# Side-chain swaps in a nanobody against an AlpA family regulator

The target is an AlpA family transcriptional regulator from Pseudomonadota.

Target sequence: MTHINTLPETGFVRERDLIGNAKDAIRGIIPFSHATLWRKVKAEQFPAPVKLSTNVTAWRVEDIRTWISNQV

Starting nanobody: EVQLLESGGGEVQPGGSLRLSCAASGFTIGDYPMSWYRQAPGKQREWVSVIMLTDLTLYAESVKGRFTISRDNAKNTLYLQMSSLRAEDTAVYYCAKLVFLDDNGVERYWGQGTLVTVKP

Computed backbone of the complex, before any changes:
């Protein structure tokens, strides 16, 4: 199933929205590989995700925006 | 070779509008975050706006609501639409290609700049 890559103004994004999925030709917001994303999360160089439910892990959009603004 | 060529600067009255362009060559503009910075005389270069790969845009608080960043991937060109211009917006405006590093940092590849002057 092709995932349409969208970013809400507020709320949460899943990993595939954040970094995309090359298998499904989905472009992410941040140009990180899966390995890079999780390495940076572990190193506290990227915002940690939150669990929205038992099987749903996501990032707050505002944390992503804040992280980007600190990089520029 | 990465090249960025800004244009569209000039003199404008307060409250006026300008559209800046940044023609890119040597890379595909849609594959990288792109940004505008500006430098007023005697001041440090400051960030203005960024557009990410999925067209997520962010703006410095001082320009939010007045400036719009956009790009045309077919023309390989980045834009900054400026409106409600103020004297404080007078600066040399720079286009930048951003490369997020595996370590904690960002490399910036700069254009030559285009001067915007907001006259009283």
């Amino acid at each position: 199933m092709t995932h349409i890559n969208t970013l809400p103004e507020t709320g949460f994004v899943r990993e595939r929205d954040l970094i995309g999925n090359a298998k499904d030709a989905i472009r992410g917001i941040i140009p990180f590989s899966h390995a890079t994303l999780w390495r940076k999360v572990k190193a506290e160089q990227f915002p940690a995700p939150v669990k929205l439910s038992t099987n749903v892990t996501a990032w707050r959009v505002e944390d992503i925006r804040t992280w980007i603004s600190n990089q520029v | 070779e990465v090249q960025l060529l800004e244009s569209g600067g000039g003199e404008v009255q307060p409250g006026g509008s300008l559209r800046l362009s940044c023609a890119a060559s040597g890379f595909t503009i849609g594959d990288y975050p792109m940004s505008w910075y500006r430098q007023a005389p005697g001041k440090q270069r400051e960030w203005v706006s960024v557009i990410m790969l999925t067209d997520l845009t962010l703006y410095a608080e001082s320009v939010k609501g007045r400036f719009t960043i956009s790009r045309d991937n077919a023309k390989n060109t980045l834009y900054l639409q400026m409106s409600s211009l103020r004297a404080e917006d007078t600066a040399v405006y720079y286009c930048a290609k951003l490369v997020f590093l595996d370590d904690n940092g960002v490399e910036r590849y700069w254009g030559q700049g285009t001067l915007v002057t907001v006259k009283p």

All structures and binding changes described here are computed predictions, not measurements.

## Phe100Thr and Asp103Leu

The first step makes two swaps in the nanobody's CDR3, Phe100Thr and Asp103Leu. Phe100 rests against target Trp67 and Gln71, while the backbone of Asp103 hydrogen-bonds to target Lys40. The pair is predicted to weaken binding greatly and is discarded. No reliable bound arrangement emerges. Losing the aromatic ring is a plausible cause, but the swaps cannot be separated here.

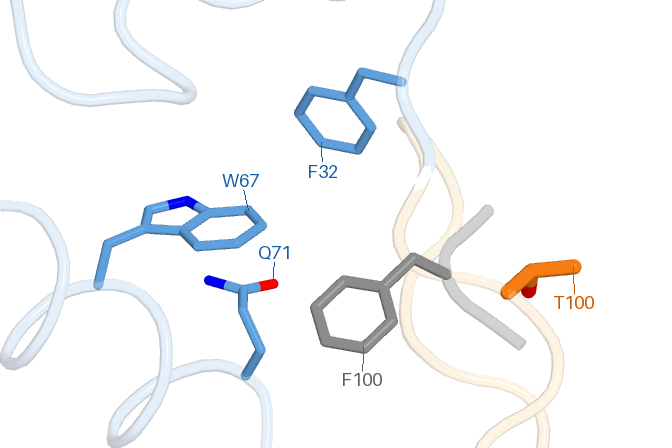
Phe100Thr beside target Phe32, Trp67 and Gln71, with the old side chain gray, the new one orange and target residues blue. Dashes in these pictures mark polar contacts in a single prediction; the description keeps to bonds found in a majority of the models.

## Asp103Tyr

Asp103Tyr places an aromatic ring at the CDR3 position whose backbone bonds to target Lys40. The swap is predicted to be tolerated without benefit, so the starting design remains the current lead. Tyrosine keeps the same bond, probably because a main-chain contact depends little on the side chain.

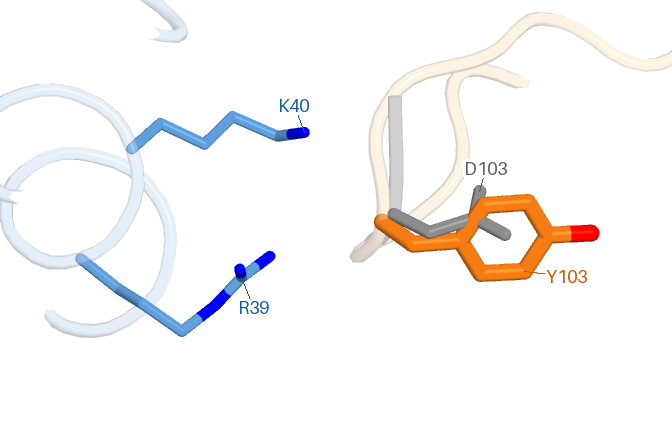
Asp103Tyr with target Arg39 and Lys40.

## Thr54Val

In CDR2, Thr54Val replaces a hydroxyl with a methyl group on a residue lying against target Arg27, Gly28 and Ile29. Predicted affinity rises, and this variant becomes the current lead. Valine touches the same residues, although nanobody Met52 loses contact with target Ile29. With no new partner to explain the gain, the likely reason is that this stretch of target loop suits a nonpolar group of similar shape.

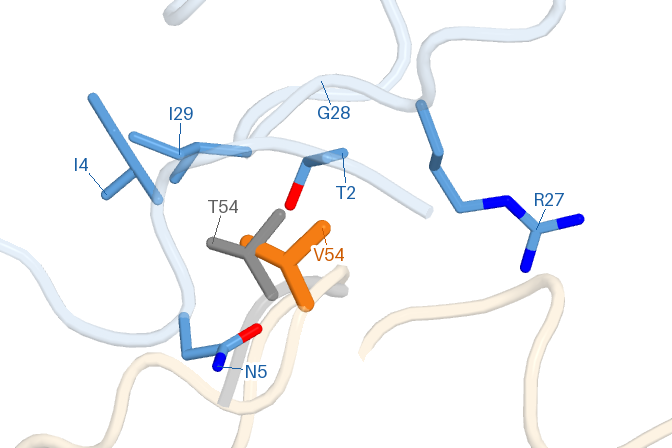
Thr54Val with target residues including Arg27, Gly28 and Ile29.

## Pro33Leu

Pro33Leu alters a CDR1 residue that sits against target Pro31. Relative to the current lead, it is predicted to destabilize the complex and is dropped. Leucine still meets Pro31. Elsewhere, nanobody Val54 loses contact with target Ile29, while nanobody Met52 regains it and the Asp103 backbone bonds to target Lys40. These shifts suggest that the compact, rigid proline helps seat the neighboring loops.

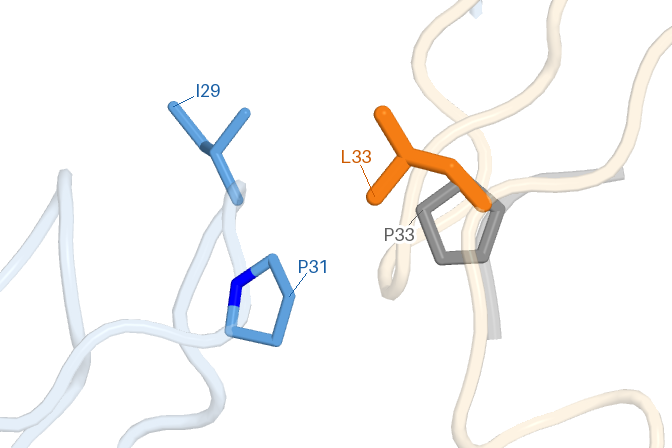
Pro33Leu beside target Ile29 and Pro31.

## Gly30Ser and Val54Thr

This step combines Gly30Ser in CDR1 with Val54Thr in CDR2. The glycine backbone bonds to target Arg27, and the valine lies along target Arg27, Gly28 and Ile29. The result is a predicted loss, and neither swap is kept. Serine preserves the backbone bond, while threonine retains the loop contacts and adds target Asn5. Undoing the earlier valine gain could account for the decline, leaving the effect of serine uncertain.

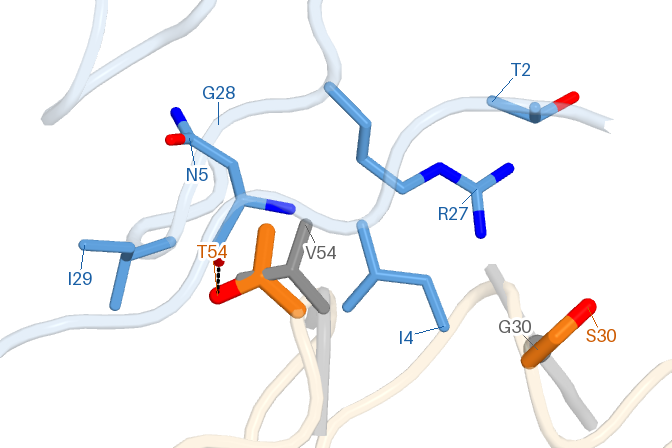
Val54Thr and Gly30Ser with target residues including Asn5, Arg27, Gly28 and Ile29.

## Thr57His and Leu58Tyr

Thr57His and Leu58Tyr put rings on adjacent CDR2 positions. Thr57 only grazes target Arg65, whereas Leu58 leans on Arg65, Ile68 and Ser69 of a target helix. Predicted affinity falls sharply, and the current lead stands. The variant cannot be placed on the target with confidence. Crowding against the helix is possible, but neither swap can be blamed individually.

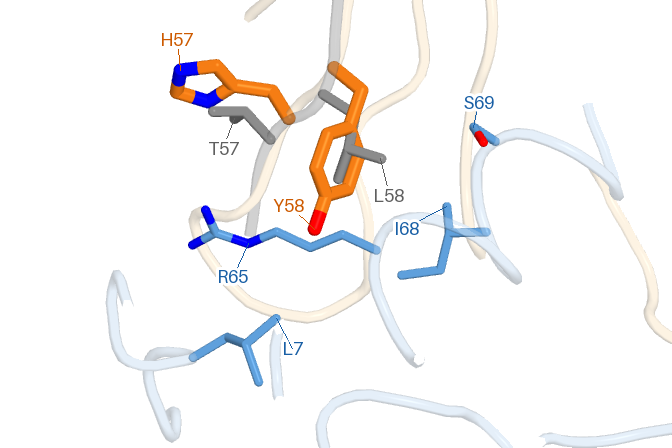
Leu58Tyr and Thr57His near target Leu7, Arg65, Ile68 and Ser69.

## Leu53Trp

Leu53Trp enlarges a CDR2 side chain nestled among target Arg27, Ile29 and Pro31. The swap is predicted to be damaging and is set aside. Tryptophan keeps Arg27 and Pro31, trades Ile29 for target Ile30, and hydrogen-bonds to the backbone of target Gly28. The added bond apparently does not make up for a poorer fit of the bulky ring against this loop.

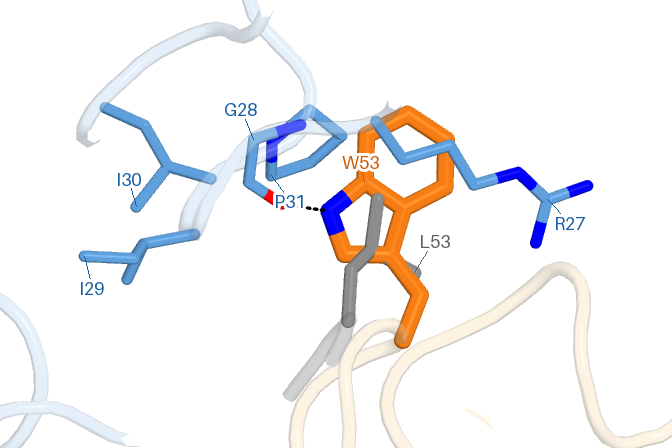
Leu53Trp with target residues Arg27 through Pro31.

## Thr57Tyr and Leu58Glu

Thr57Tyr and Leu58Glu revisit the CDR2 pair where threonine brushes target Arg65 and leucine covers target Arg65, Ile68 and Ser69. Together they are predicted to weaken binding and are not retained.

Glu58 forms a salt bridge with Arg65, and the Tyr57 backbone bonds to the same arginine, but position 58 no longer reaches Ile68 or Ser69. Nanobody Val54 and Asp55 gain contacts with target Asn5, as does Leu56 with target Ile68, while nanobody Arg108 loses its bond to target Val72. A charge pair may be poor compensation for nonpolar contact with the helix, although tyrosine could also contribute.

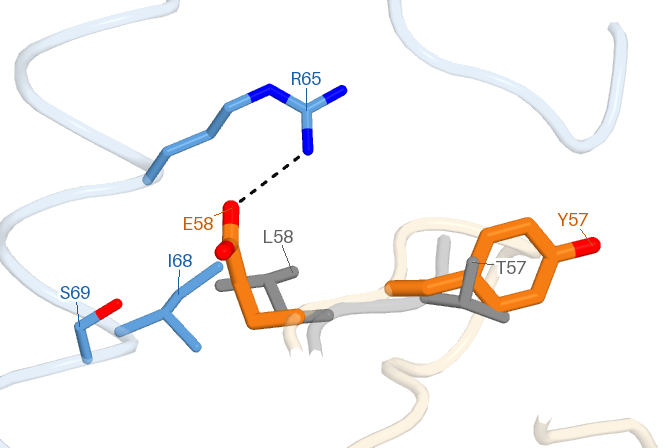
Leu58Glu and Thr57Tyr beside target Arg65, Ile68 and Ser69.

## Arg108Leu

Arg108Leu replaces the CDR3 arginine that hydrogen-bonds to the backbone of target Gln71 and Val72. A large predicted loss follows, so arginine stays. Leucine makes no persistent contact with the target, and nanobody Leu53 also parts from target Arg27. The long, hydrogen-donating arginine probably secures the end of the target chain, which a short hydrocarbon cannot do.

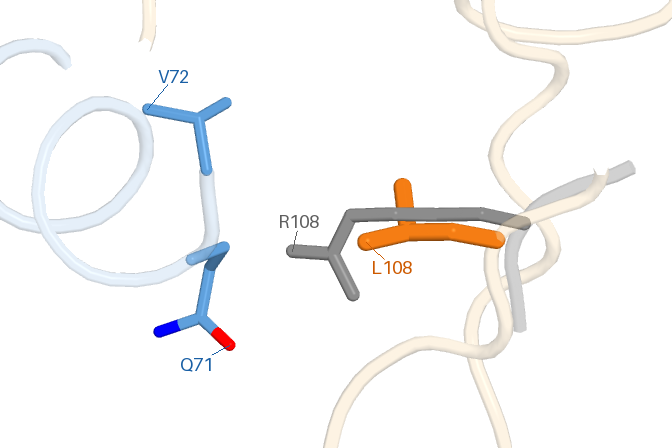
Arg108Leu with target Gln71 and Val72.

## Leu53Pro

Leu53Pro introduces proline into CDR2, where leucine contacts target Arg27, Ile29 and Pro31. This is predicted to destabilize the complex, leaving the current lead unchanged. Proline only skims target Arg27, Gly28 and Ile29, and nanobody Leu56 loses Ile29. Taken with the tryptophan result, this suggests that the site suits leucine's intermediate size. Proline also lacks a backbone hydrogen-bond donor and may distort the loop.

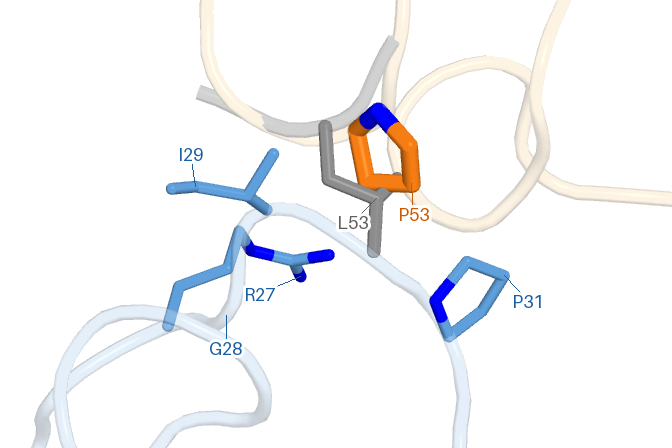
Leu53Pro near target Arg27, Gly28, Ile29 and Pro31.

## Pro33Ile and Met52Ile

Pro33Ile in CDR1 comes with Met52Ile in CDR2. The proline touches target Pro31, and the methionine reaches target Ile68. The combination is predicted to be severely damaging and is rejected. No dependable model of the complex is available to explain why. Both replacements of Pro33 accompany losses, but exchanging flexible methionine for branched isoleucine may matter as well.

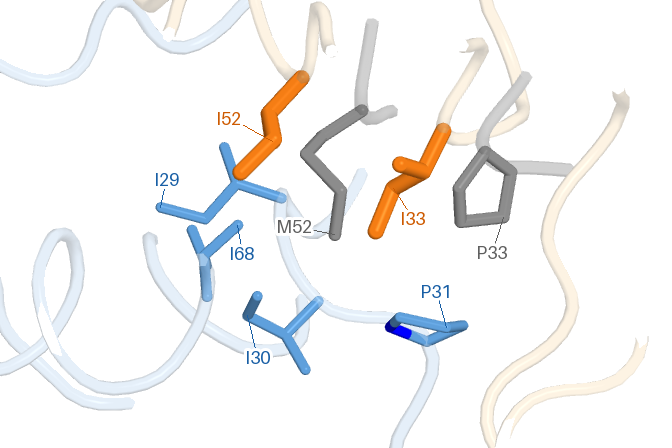
Met52Ile and Pro33Ile with target Ile29, Ile30, Pro31 and Ile68.

## Asp102Glu

Asp102Glu lengthens an acidic CDR3 residue that, in the current lead, hydrogen-bonds to target Thr36 and, through its backbone, to target Lys40. Predicted affinity is essentially unchanged, and aspartate is retained. Glutamate keeps these bonds, lies against Thr36, and adds a salt bridge and a backbone bond to target Arg39. The extra contacts may be offset by the cost of ordering and desolvating a longer charged side chain.

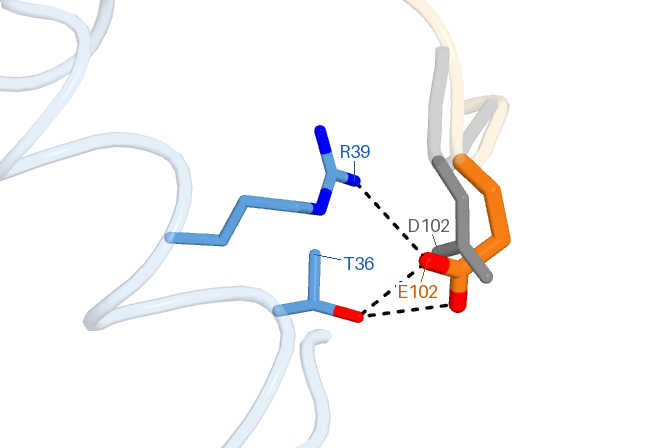
Asp102Glu beside target Thr36 and Arg39.

## Leu58Val

Leu58Val shortens the CDR2 side chain facing target Arg65, Ile68 and Ser69. The swap is predicted to strengthen binding and joins Val54 in the current lead. Valine holds on to Arg65 and Ile68, while Ser69 now meets Trp47 of the nanobody framework. A smaller nonpolar residue may let the helix settle closer, a reading consistent with the losses for the pairs containing tyrosine or glutamate here.

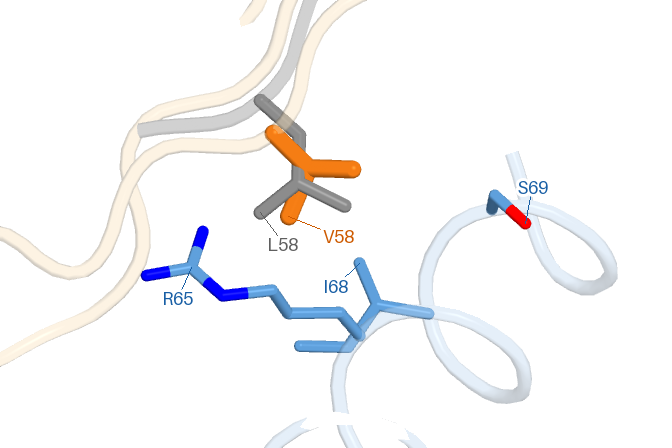
Leu58Val with target Arg65, Ile68 and Ser69.

## Leu56Phe and Asn104Thr

This step pairs Leu56Phe in CDR2 with Asn104Thr in CDR3. Leu56 touches target Ile29 and Arg65, and Asn104 hydrogen-bonds to target Lys40 and Gln45. The pair is predicted to be advantageous, and both swaps enter the current lead.

Phe56 keeps leucine's partners and extends to target Leu7, Val61, Ile64 and Ile68, whereas Thr104 makes only glancing contact with Lys40 and Gln45. Nanobody Met52 and Leu53 pick up target Ile29 and Pro31, respectively. Filling a hydrophobic hollow between the target's loops and helix is a plausible explanation, but neither swap is tested alone.

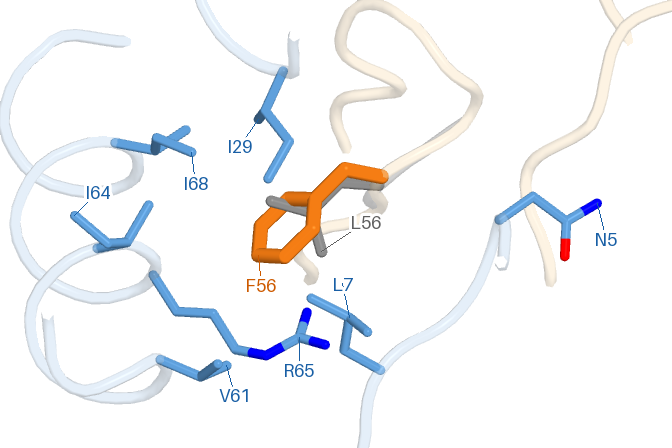
Leu56Phe among target residues including Leu7, Ile29, Val61, Ile64, Arg65 and Ile68.

## Asp55Leu

Asp55Leu changes a CDR2 aspartate that has no lasting contact with the target. Predicted affinity falls, and the swap is not carried forward. Leucine reaches target Thr6, but nanobody Leu53 loses both its packing and its backbone-to-backbone hydrogen bond with target Ile29. Aspartate may therefore act indirectly, supporting the turn that positions Leu53.

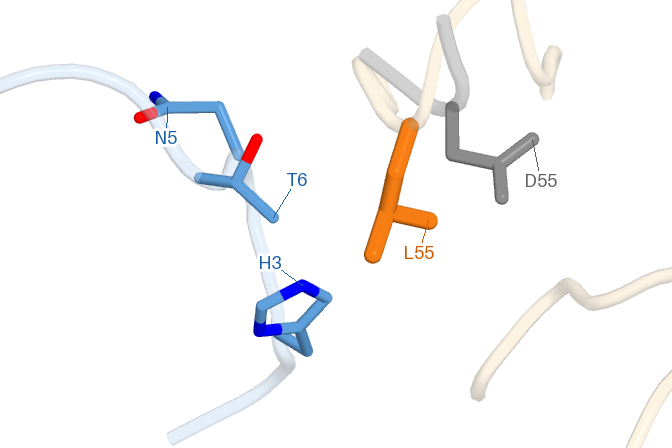
Asp55Leu near target His3, Asn5 and Thr6.

## Asp103Gly

Asp103Gly removes the side chain from a CDR3 residue that now only brushes target Lys40. The swap is predicted to be neutral, and the current lead is kept. The glycine backbone bonds to Lys40, as that of tyrosine does, which suggests that side-chain identity matters little here.

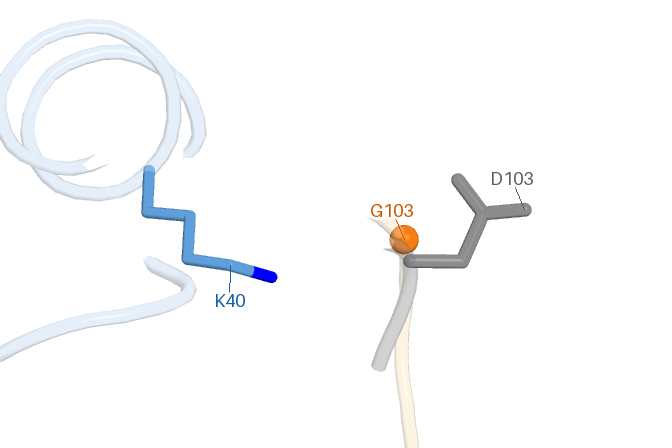
Asp103Gly beside target Lys40.

## The design with Thr54Val, Leu56Phe, Leu58Val and Asn104Thr

The best design overall carries Thr54Val, Leu56Phe, Leu58Val and Asn104Thr. It is predicted to bind far more strongly than the starting nanobody, and its interface is modelled with confidence.

Final sequence: EVQLLESGGGEVQPGGSLRLSCAASGFTIGDYPMSWYRQAPGKQREWVSVIMLVDFTVYAESVKGRFTISRDNAKNTLYLQMSSLRAEDTAVYYCAKLVFLDDTGVERYWGQGTLVTVKP

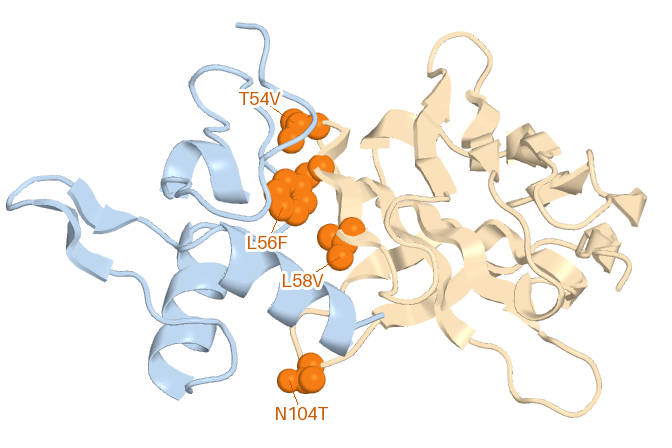
The whole final complex, with the target pale blue, the nanobody pale orange and side chains that differ from the start as orange spheres.

## What the predictions favor

The predictions favor a nonpolar CDR2 face spanning the target's Arg27 to Pro31 loop and its Val61 to Ser69 helix. Size matters at each nanobody position: leucine suits 53, and compact valine suits 54 and 58. Phenylalanine at 56 reaches the target's hydrophobic residues around Leu7 and Ile64, although its predicted benefit is seen only together with Thr104.

Around this core, the favored nanobody keeps Arg108 to bond with the backbone of target Gln71 and Val72, Pro33 against target Pro31, and Asp55 in the CDR2 turn. It also retains Phe100 against target Trp67, Met52 against target Ile68, and the salt bridge from Asp31 to target Arg27, none of which is tested alone.

The predictions argue against tryptophan or proline at nanobody position 53, leucine at 33, 55 or 108, and paired swaps that bring bulk or charge to 57 and 58. Extra polar contacts from 102 or 103 offer no predicted gain. For this target, well-fitted nonpolar side chains appear to be worth more than added hydrogen bonds or salt bridges, provided that the nanobody's Arg108 stays in place.